Reading the interface of a minibinder against a Mit1 zinc finger protein

The starting design is a helical, 93-residue minibinder. Its target is a Mit1 C-terminal Zn finger 2 domain-containing protein from Mycosphaerellales, possibly just one domain of it.

Target sequence: MDRIYCAKKSLVTDSFLILQVRAMLEALKHSNEPEHLVAEAKRYLRALKGNLVQLKKKKEEKERAMREAEAQAAFQYARNPIWQV

Starting binder sequence: MSKKILNLIIDTFQFIGDNGPDADKDKVNKILEELEEALSKGGYSILLPIMKVILYTATGDKEEALRVVREMSKDPKYRKAAEVLRKLVEIPL

Folding the sequences together gives this model.
């Protein structure tokens, strides 16, 4: 329960969720709510933001690796087209 | 006491992460009812509208999110928080 895993699946969605967490953190700075609740909420939201940033970095690495693999495959295809055999 | 409110905040972000803008509107409304009951009873006057704006924005209901922001803006004490949240709602994602 303490971890949000964003299975909805695009970097745009992850980036938007990070922005929502940042906006809530910033809005809480202007809150006069009880200090202990604000402190616990901030701690959770900072941890959530860290997890989302790590998830986004992993997805970026995966997408970069996929683009490199696709470029390599297209290069091999151009050199040895199936129709020439 | 406040542990239950923290758990509701956690559950709300988990819901947003799992569903995004395609969220079931009946489930969104149930979370809103839980937030309103827990936060207004506990006297958390600004946390409730903050959570409403976050939830509405995340689930695609920008019109409702802006209505909440406008209500927040009526109180000078909360105008800065409302400005932060308005910028979030107006992001064209």
């Amino acid at each position: 329960m303490d971890r949000i895993y964003c299975a909805k699946k695009s970097l745009v969605t992850d980036s938007f969720l990070i922005l929502q967490v940042r906006a809530m953190l910033e809005a809480l700075k202007h809150s006069n709510e009880p200090e202990h609740l604000v402190a616990e909420a901030k701690r959770y939201l900072r941890a959530l933001k860290g997890n989302l940033v790590q998830l986004k970095k992993k997805k970026e690495e995966k997408e970069r690796a996929m683009r490199e693999a696709e470029a390599q495959a297209a290069f091999q295809y151009a050199r040895n087209p199936i129709w020439q055999v | 006491m406040s542990k239950k409110i923290l758990n509701l905040i956690i559950d709300t972000f988990q819901f947003i992460g799992d569903n995004g803008p395609d969220a079931d509107k009946d489930k969104v409304n149930k979370i809103l009812e839980e937030l309103e009951e827990a936060l207004s009873k506990g006297g958390y006057s600004i946390l409730l509208p903050i959570m409403k704006v976050i939830l509405y924005t995340a689930t695609g209901d920008k019109e409702e999110a802006l209505r909440v922001v406008r209500e927040m803006s009526k109180d000078p004490k909360y105008r800065k928080a409302a400005e932060v949240l308005r910028k979030l709602v107006e992001i064209p994602l």

The binder uses its first, third and fifth helices. On the first, F13 nestles among target V21, M24, L45 and L48, while L6 and I10 lean on target Y44. On the third, I50, M51 and I54 gather around target M24. The fifth lies along the target helix from L19 to H30. Every structure and effect on binding here comes from a prediction model, and nothing is measured.

1. The first variant replaces S with D at position 45 and I with Y at position 54, and predicted affinity is much lower. Binder S45 had a backbone hydrogen bond to target E33, and I54 lay against target Q20 and M24. The model cannot place the variant reliably. Charge repulsion from target E33 and crowding by the tyrosine are both plausible causes.

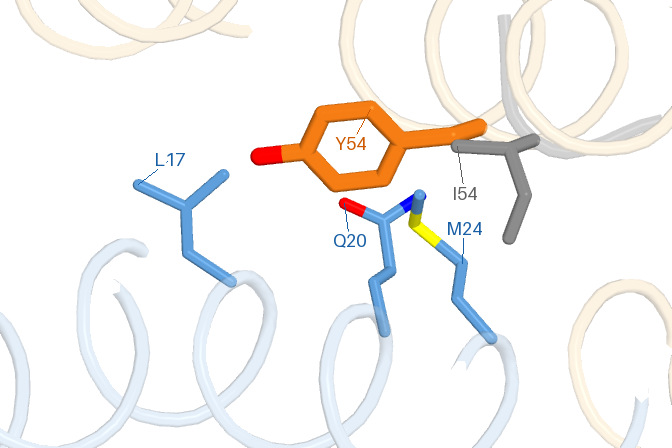
I to Y at position 54 near target L17, Q20 and M24, with the old side chain gray, the new one orange and target residues blue. The close-ups each come from a single predicted structure, whose polar contacts are dashed; the discussion ignores those that don't recur across predictions.

2. With D to N at position 11 and Y to F at position 44, computed binding goes down. Binder D11 had no lasting contact, and binder Y44 touched target L37. No dependable pose emerges, and the old contacts do not explain the cost of such conservative replacements.

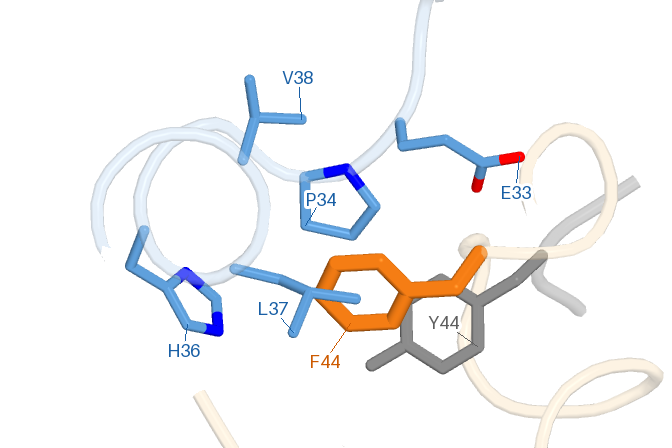
Y to F at position 44, overlaid on the earlier pose beside target E33, H36 and L37.

3. Changing I to L at position 50 and M to F at position 51 is predicted to weaken binding. Both original residues met target M24, with I50 also reaching target A27. The new pose is uncertain, but hydrophobic character alone is evidently not enough, so shape may matter. The starting design remains the best so far.

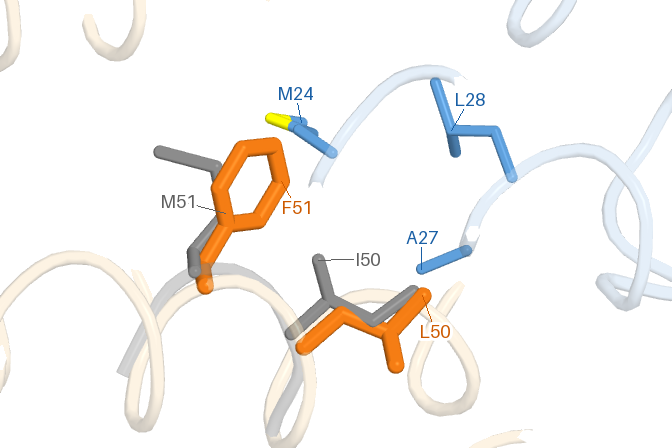
I to L at position 50 and M to F at position 51, overlaid on the earlier pose near target M24, A27 and L28.

4. This variant has Y to L at position 44 and I to T at position 50, and predicted binding is improved. The binder shifts, with its L44 meeting target A41. Binder T50 still touches target M24 and forms side-chain and backbone hydrogen bonds with target Q20, a polar partner that suits threonine's hydroxyl. Binder F13 gains target Y5 and leaves target M24, which binder I9 now touches. The credit cannot be divided, and both replacements enter the best design so far.

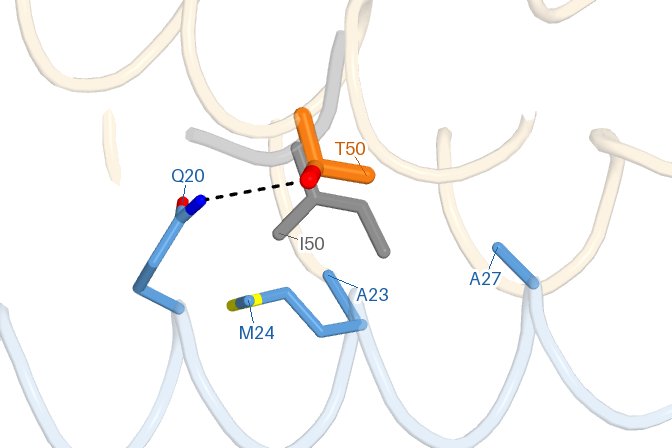
I to T at position 50 near target Q20, A23, M24 and A27, with the old binder overlaid on the new pose.

5. Next come A to K at position 81, K to E at position 87 and L to M at position 93. The modelled interaction gets much weaker. Binder A81 sat against target A23, K87 only grazed target L19, and L93 touched target F16. With no trustworthy pose, one guess is that lysine cannot fit where two alanines met.

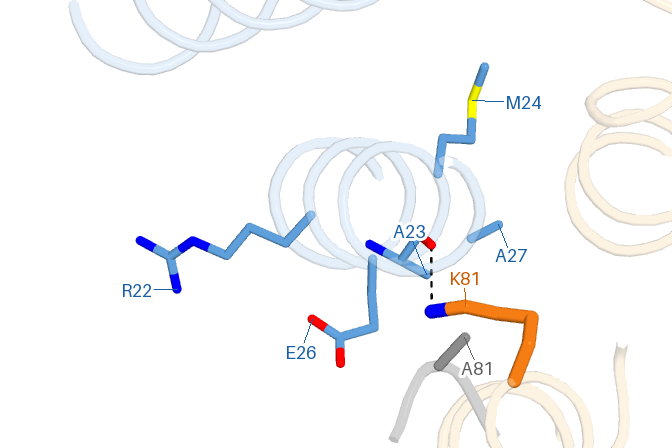
A to K at position 81, with target R22, A23, E26 and A27.

6. For D to E at position 18 and L to W at position 85, predicted affinity is lower. Binder position 18 is peripheral either way. Binder W85 keeps target A23 and adds target A27, but T50 loses its hydrogen bonds to target Q20 and F13 loses that residue too. The bulky ring may nudge the neighboring helices out of place.

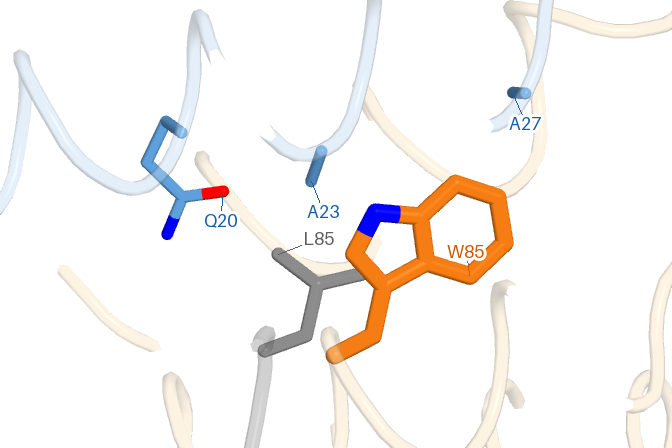
L to W at position 85, with target Q20, A23 and A27.

7. Replacing L with A at position 47 and K with M at position 77 sends computed binding sharply down. Binder L47 covered target M24 and L28, and K77 rested on target H30. The variant's placement is unresolved, though alanine would probably leave that hydrophobic patch poorly covered.

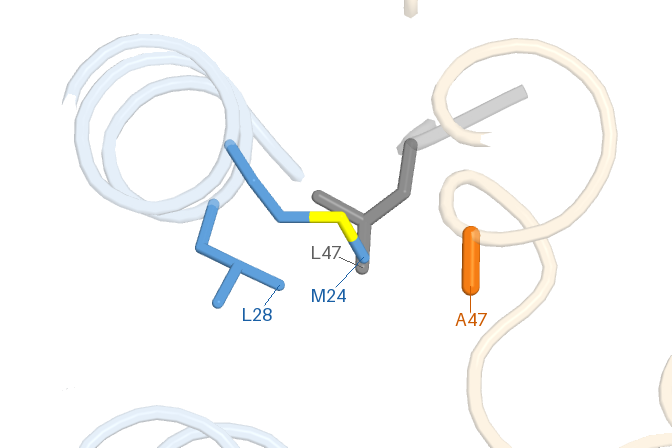
L to A at position 47, facing target M24 and L28.

8. With N to H at position 19 and I to A at position 54, the modelled interaction gets stronger. Binder position 19 only brushes target K9, before and after. Binder A54 keeps target F16 and Q20 while giving up target L17, and F13 regains target M24. Binder T50 loses its side-chain hydrogen bond to target Q20, so that bond appears dispensable. A small residue at 54 may let the helices settle together. Both replacements are kept.

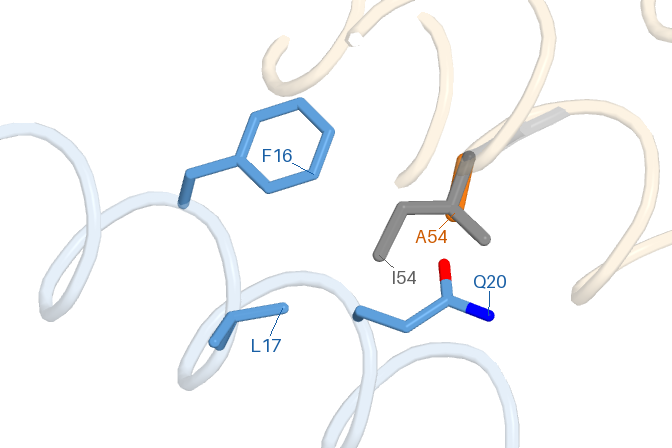
I to A at position 54, with target F16, L17 and Q20.

9. The combination of I to F at position 10, L to M at position 44 and T to V at position 57 is predicted to strengthen binding. Binder F10 keeps target R3 but drops target Y44. Flexible binder M44 retains target L37 and trades target A41 for E33. Binder V57 offers target F16 a methyl in place of a hydroxyl, plausibly a better match for the ring. Binder F13 also exchanges target Y5 for L52. All three replacements carry forward, their separate effects unknown.

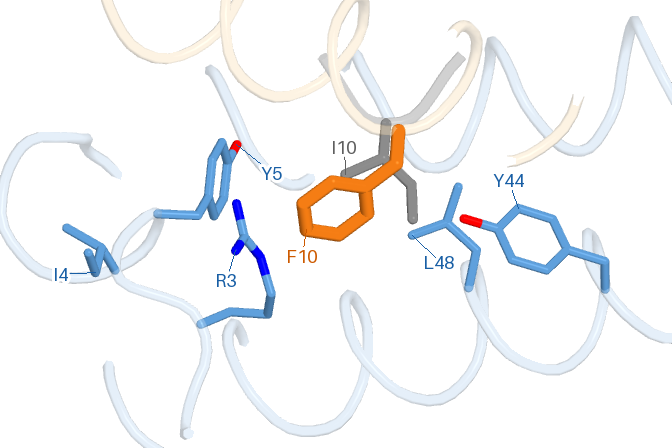
I to F at position 10, with target R3, I4, Y5, Y44 and L48.

10. After Q to R at position 14, A to I at position 81 and L to I at position 88, predicted binding is greatly reduced. Binder Q14 touched target Y5, A81 faced target A23 and A27, and L88 spanned target F16, L19 and Q20. The model finds no convincing arrangement. As in variant 5, enlarging position 81 is a suspect, though it is not isolated.

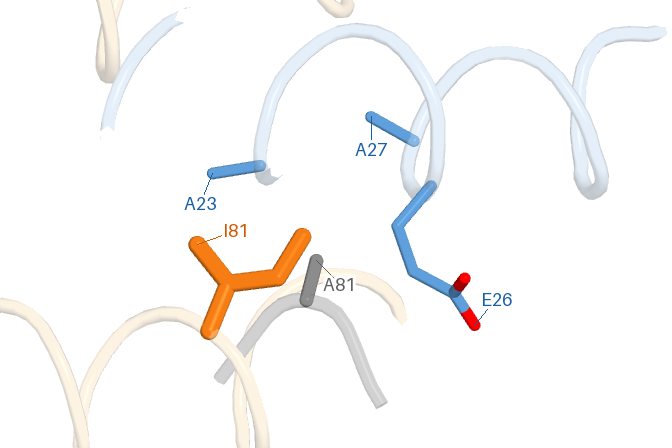
A to I at position 81, opposite target A23, E26 and A27.

11. Here the replacements are L to A at position 6, I to L at position 9 and F to I at position 10, and computed binding goes up. Binder A6 still touches target Y44, though its backbone hydrogen bond is gone, and L9 stays on target M24. Binder I10, the starting residue again, meets target I4 as well as R3. Binder M1 gains target Y44, and N7 gains a backbone hydrogen bond to target R3. Trimming the first helix may let it seat more closely. This becomes the best design so far.

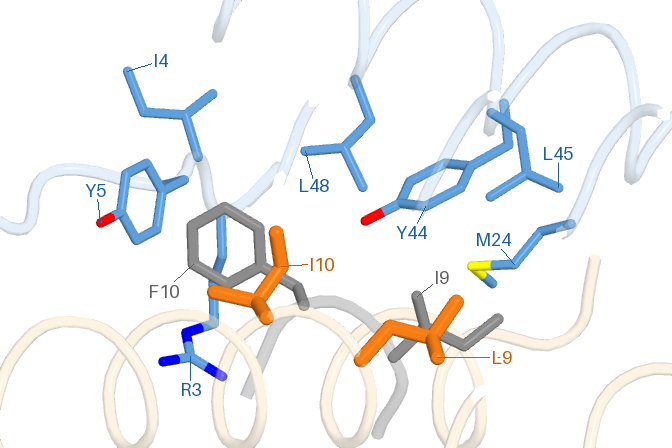
F to I at position 10 and I to L at position 9, with target R3, I4, M24 and Y44.

12. Changing M to A at position 1 and Y to E at position 78 makes predicted affinity much lower. Binder M1 lay across target A41, Y44 and L45, with a backbone hydrogen bond to target E40, and Y78 covered target A27. Neither new residue holds a contact, suggesting that hydrophobic cover matters at one or both sites.

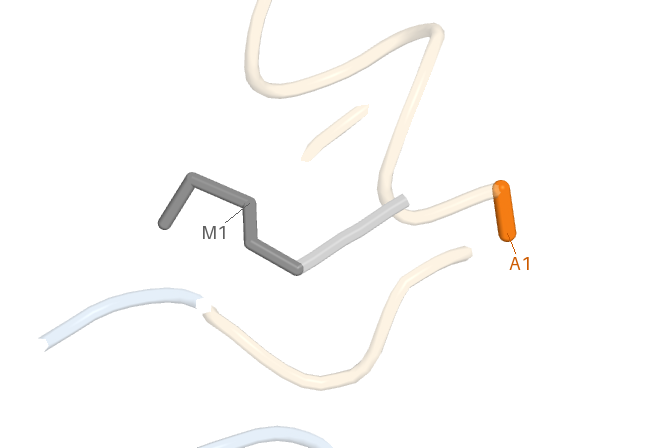
M to A at position 1, with the old binder overlaid on the new pose and no target residue near enough to draw.

13. With L to F at position 9, P to R at position 21 and I to E at position 91, the modelled interaction gets far weaker. Binder F9 adds target Y44 and L45 to M24, but N7 loses its hydrogen bond to target R3. Binder position 21 loses only a marginal touch on target K9. Binder E91 abandons target S15, F16 and L19, a mostly nonpolar patch that probably suits a carboxylate poorly.

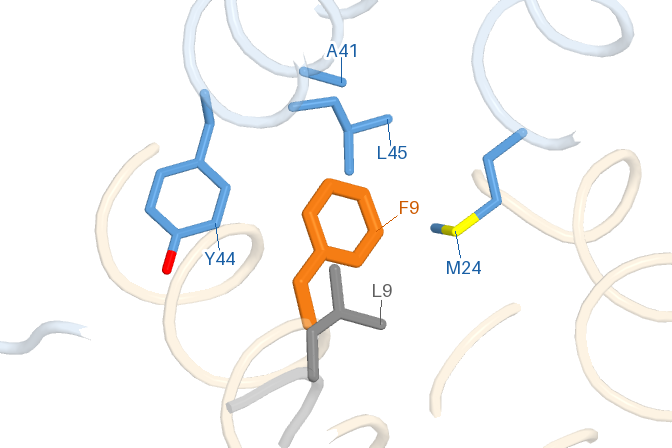
L to F at position 9, with target M24, A41, Y44 and L45.

14. Combining L to F at position 9, G to E at position 20 and L to I at position 47 is predicted to weaken binding severely. Binder L9 and L47 both touched target M24, and G20 made a backbone hydrogen bond to target K9. No reliable pose results. Phenylalanine may again be too large, the loop may need glycine's flexibility, or isoleucine may branch too near the backbone.

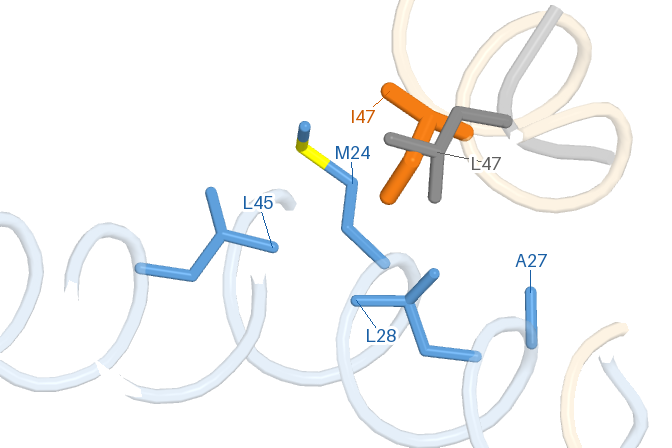
L to I at position 47, overlaid on the earlier pose near target M24, A27, L28 and L45.

15. For D to Q at position 75 and L to Q at position 93, predicted binding is reduced. Binder position 75 stays off the target. Binder Q93 still touches target F16, but an amide is likely a poorer partner for that ring than leucine. Binder A81 also loses target A23.

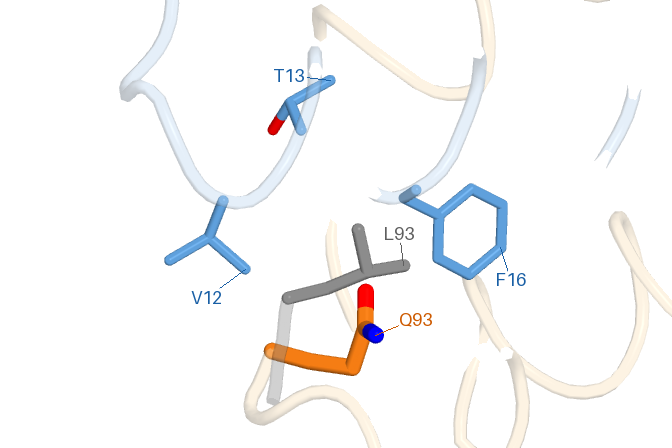
L to Q at position 93, with target V12, T13 and F16.

16. With M to Y at position 44, T to I at position 50 and A to I at position 54, computed binding goes down steeply. Restoring these starting residues shifts the pose. Binder Y44 hydrogen bonds to target E40 but gives up target L28 and A41. Binder I50 moves from target Q20 and A23 to M24, A27 and L28, while I54 leaves target F16 for M24. Binder F13 loses target L17 and Q20, so the bulkier third helix may be displacing the first.

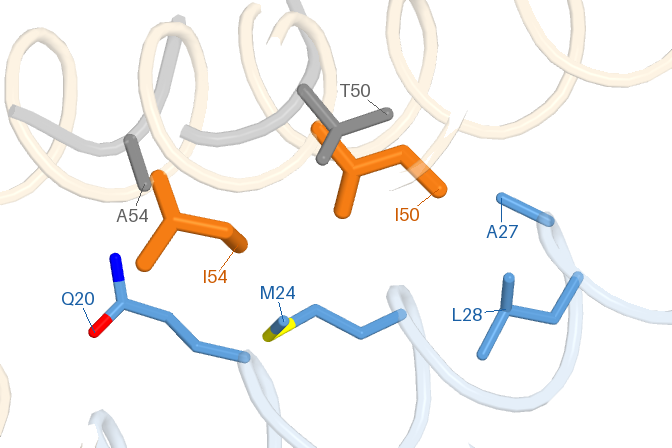
T to I at position 50 and A to I at position 54 near target Q20, M24, A27 and L28, with the old binder overlaid on the new pose.

The best design overall is variant 11, which builds on variants 4, 8 and 9. Its predicted affinity is much higher than the starting design's, and its interface is modelled with confidence.

Final binder sequence: MSKKIANLLIDTFQFIGDHGPDADKDKVNKILEELEEALSKGGMSILLPTMKVALYVATGDKEEALRVVREMSKDPKYRKAAEVLRKLVEIPL

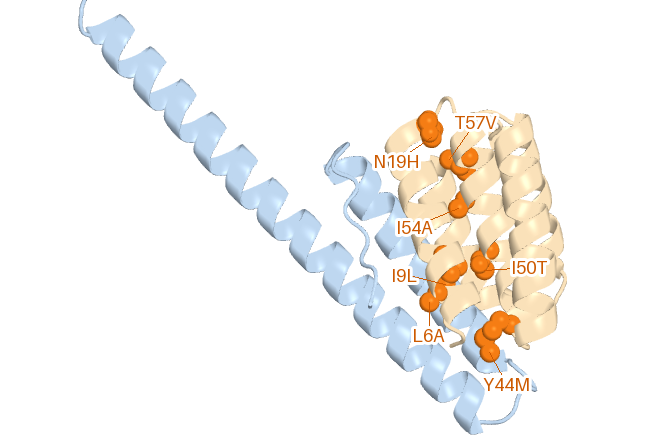
The whole final complex, with the target pale blue, the binder pale orange and side chains that differ from the start as orange spheres.

The predictions favor hydrophobic cover on the target's helices, with small residues where the partners come close. Binder F13, itself never replaced, is the central aromatic, reaching target Y5, L17, Q20, V21, L48 and L52. Binder L9, L47 and M51 surround target M24, M44 covers target L28, L37 and A41, and M1 lies on target Y44 and L45. Target F16 is best met by nonpolar residues such as binder V57, L88, I91 and L93. Polar contacts complete the interface, including a salt bridge from binder D11 to target R3 and backbone hydrogen bonds from binder G20 to target K9 and from binder T50 to target Q20.

The predictions also favor alanine at binder positions 6, 54 and 81, and threonine at 50. They count against large rings at 9, 54 and 85, losing leucine at 47, trimming M1, and polar or charged replacements at 78, 91 and 93. Every variant changes several residues at once, so these preferences are inferences from combinations.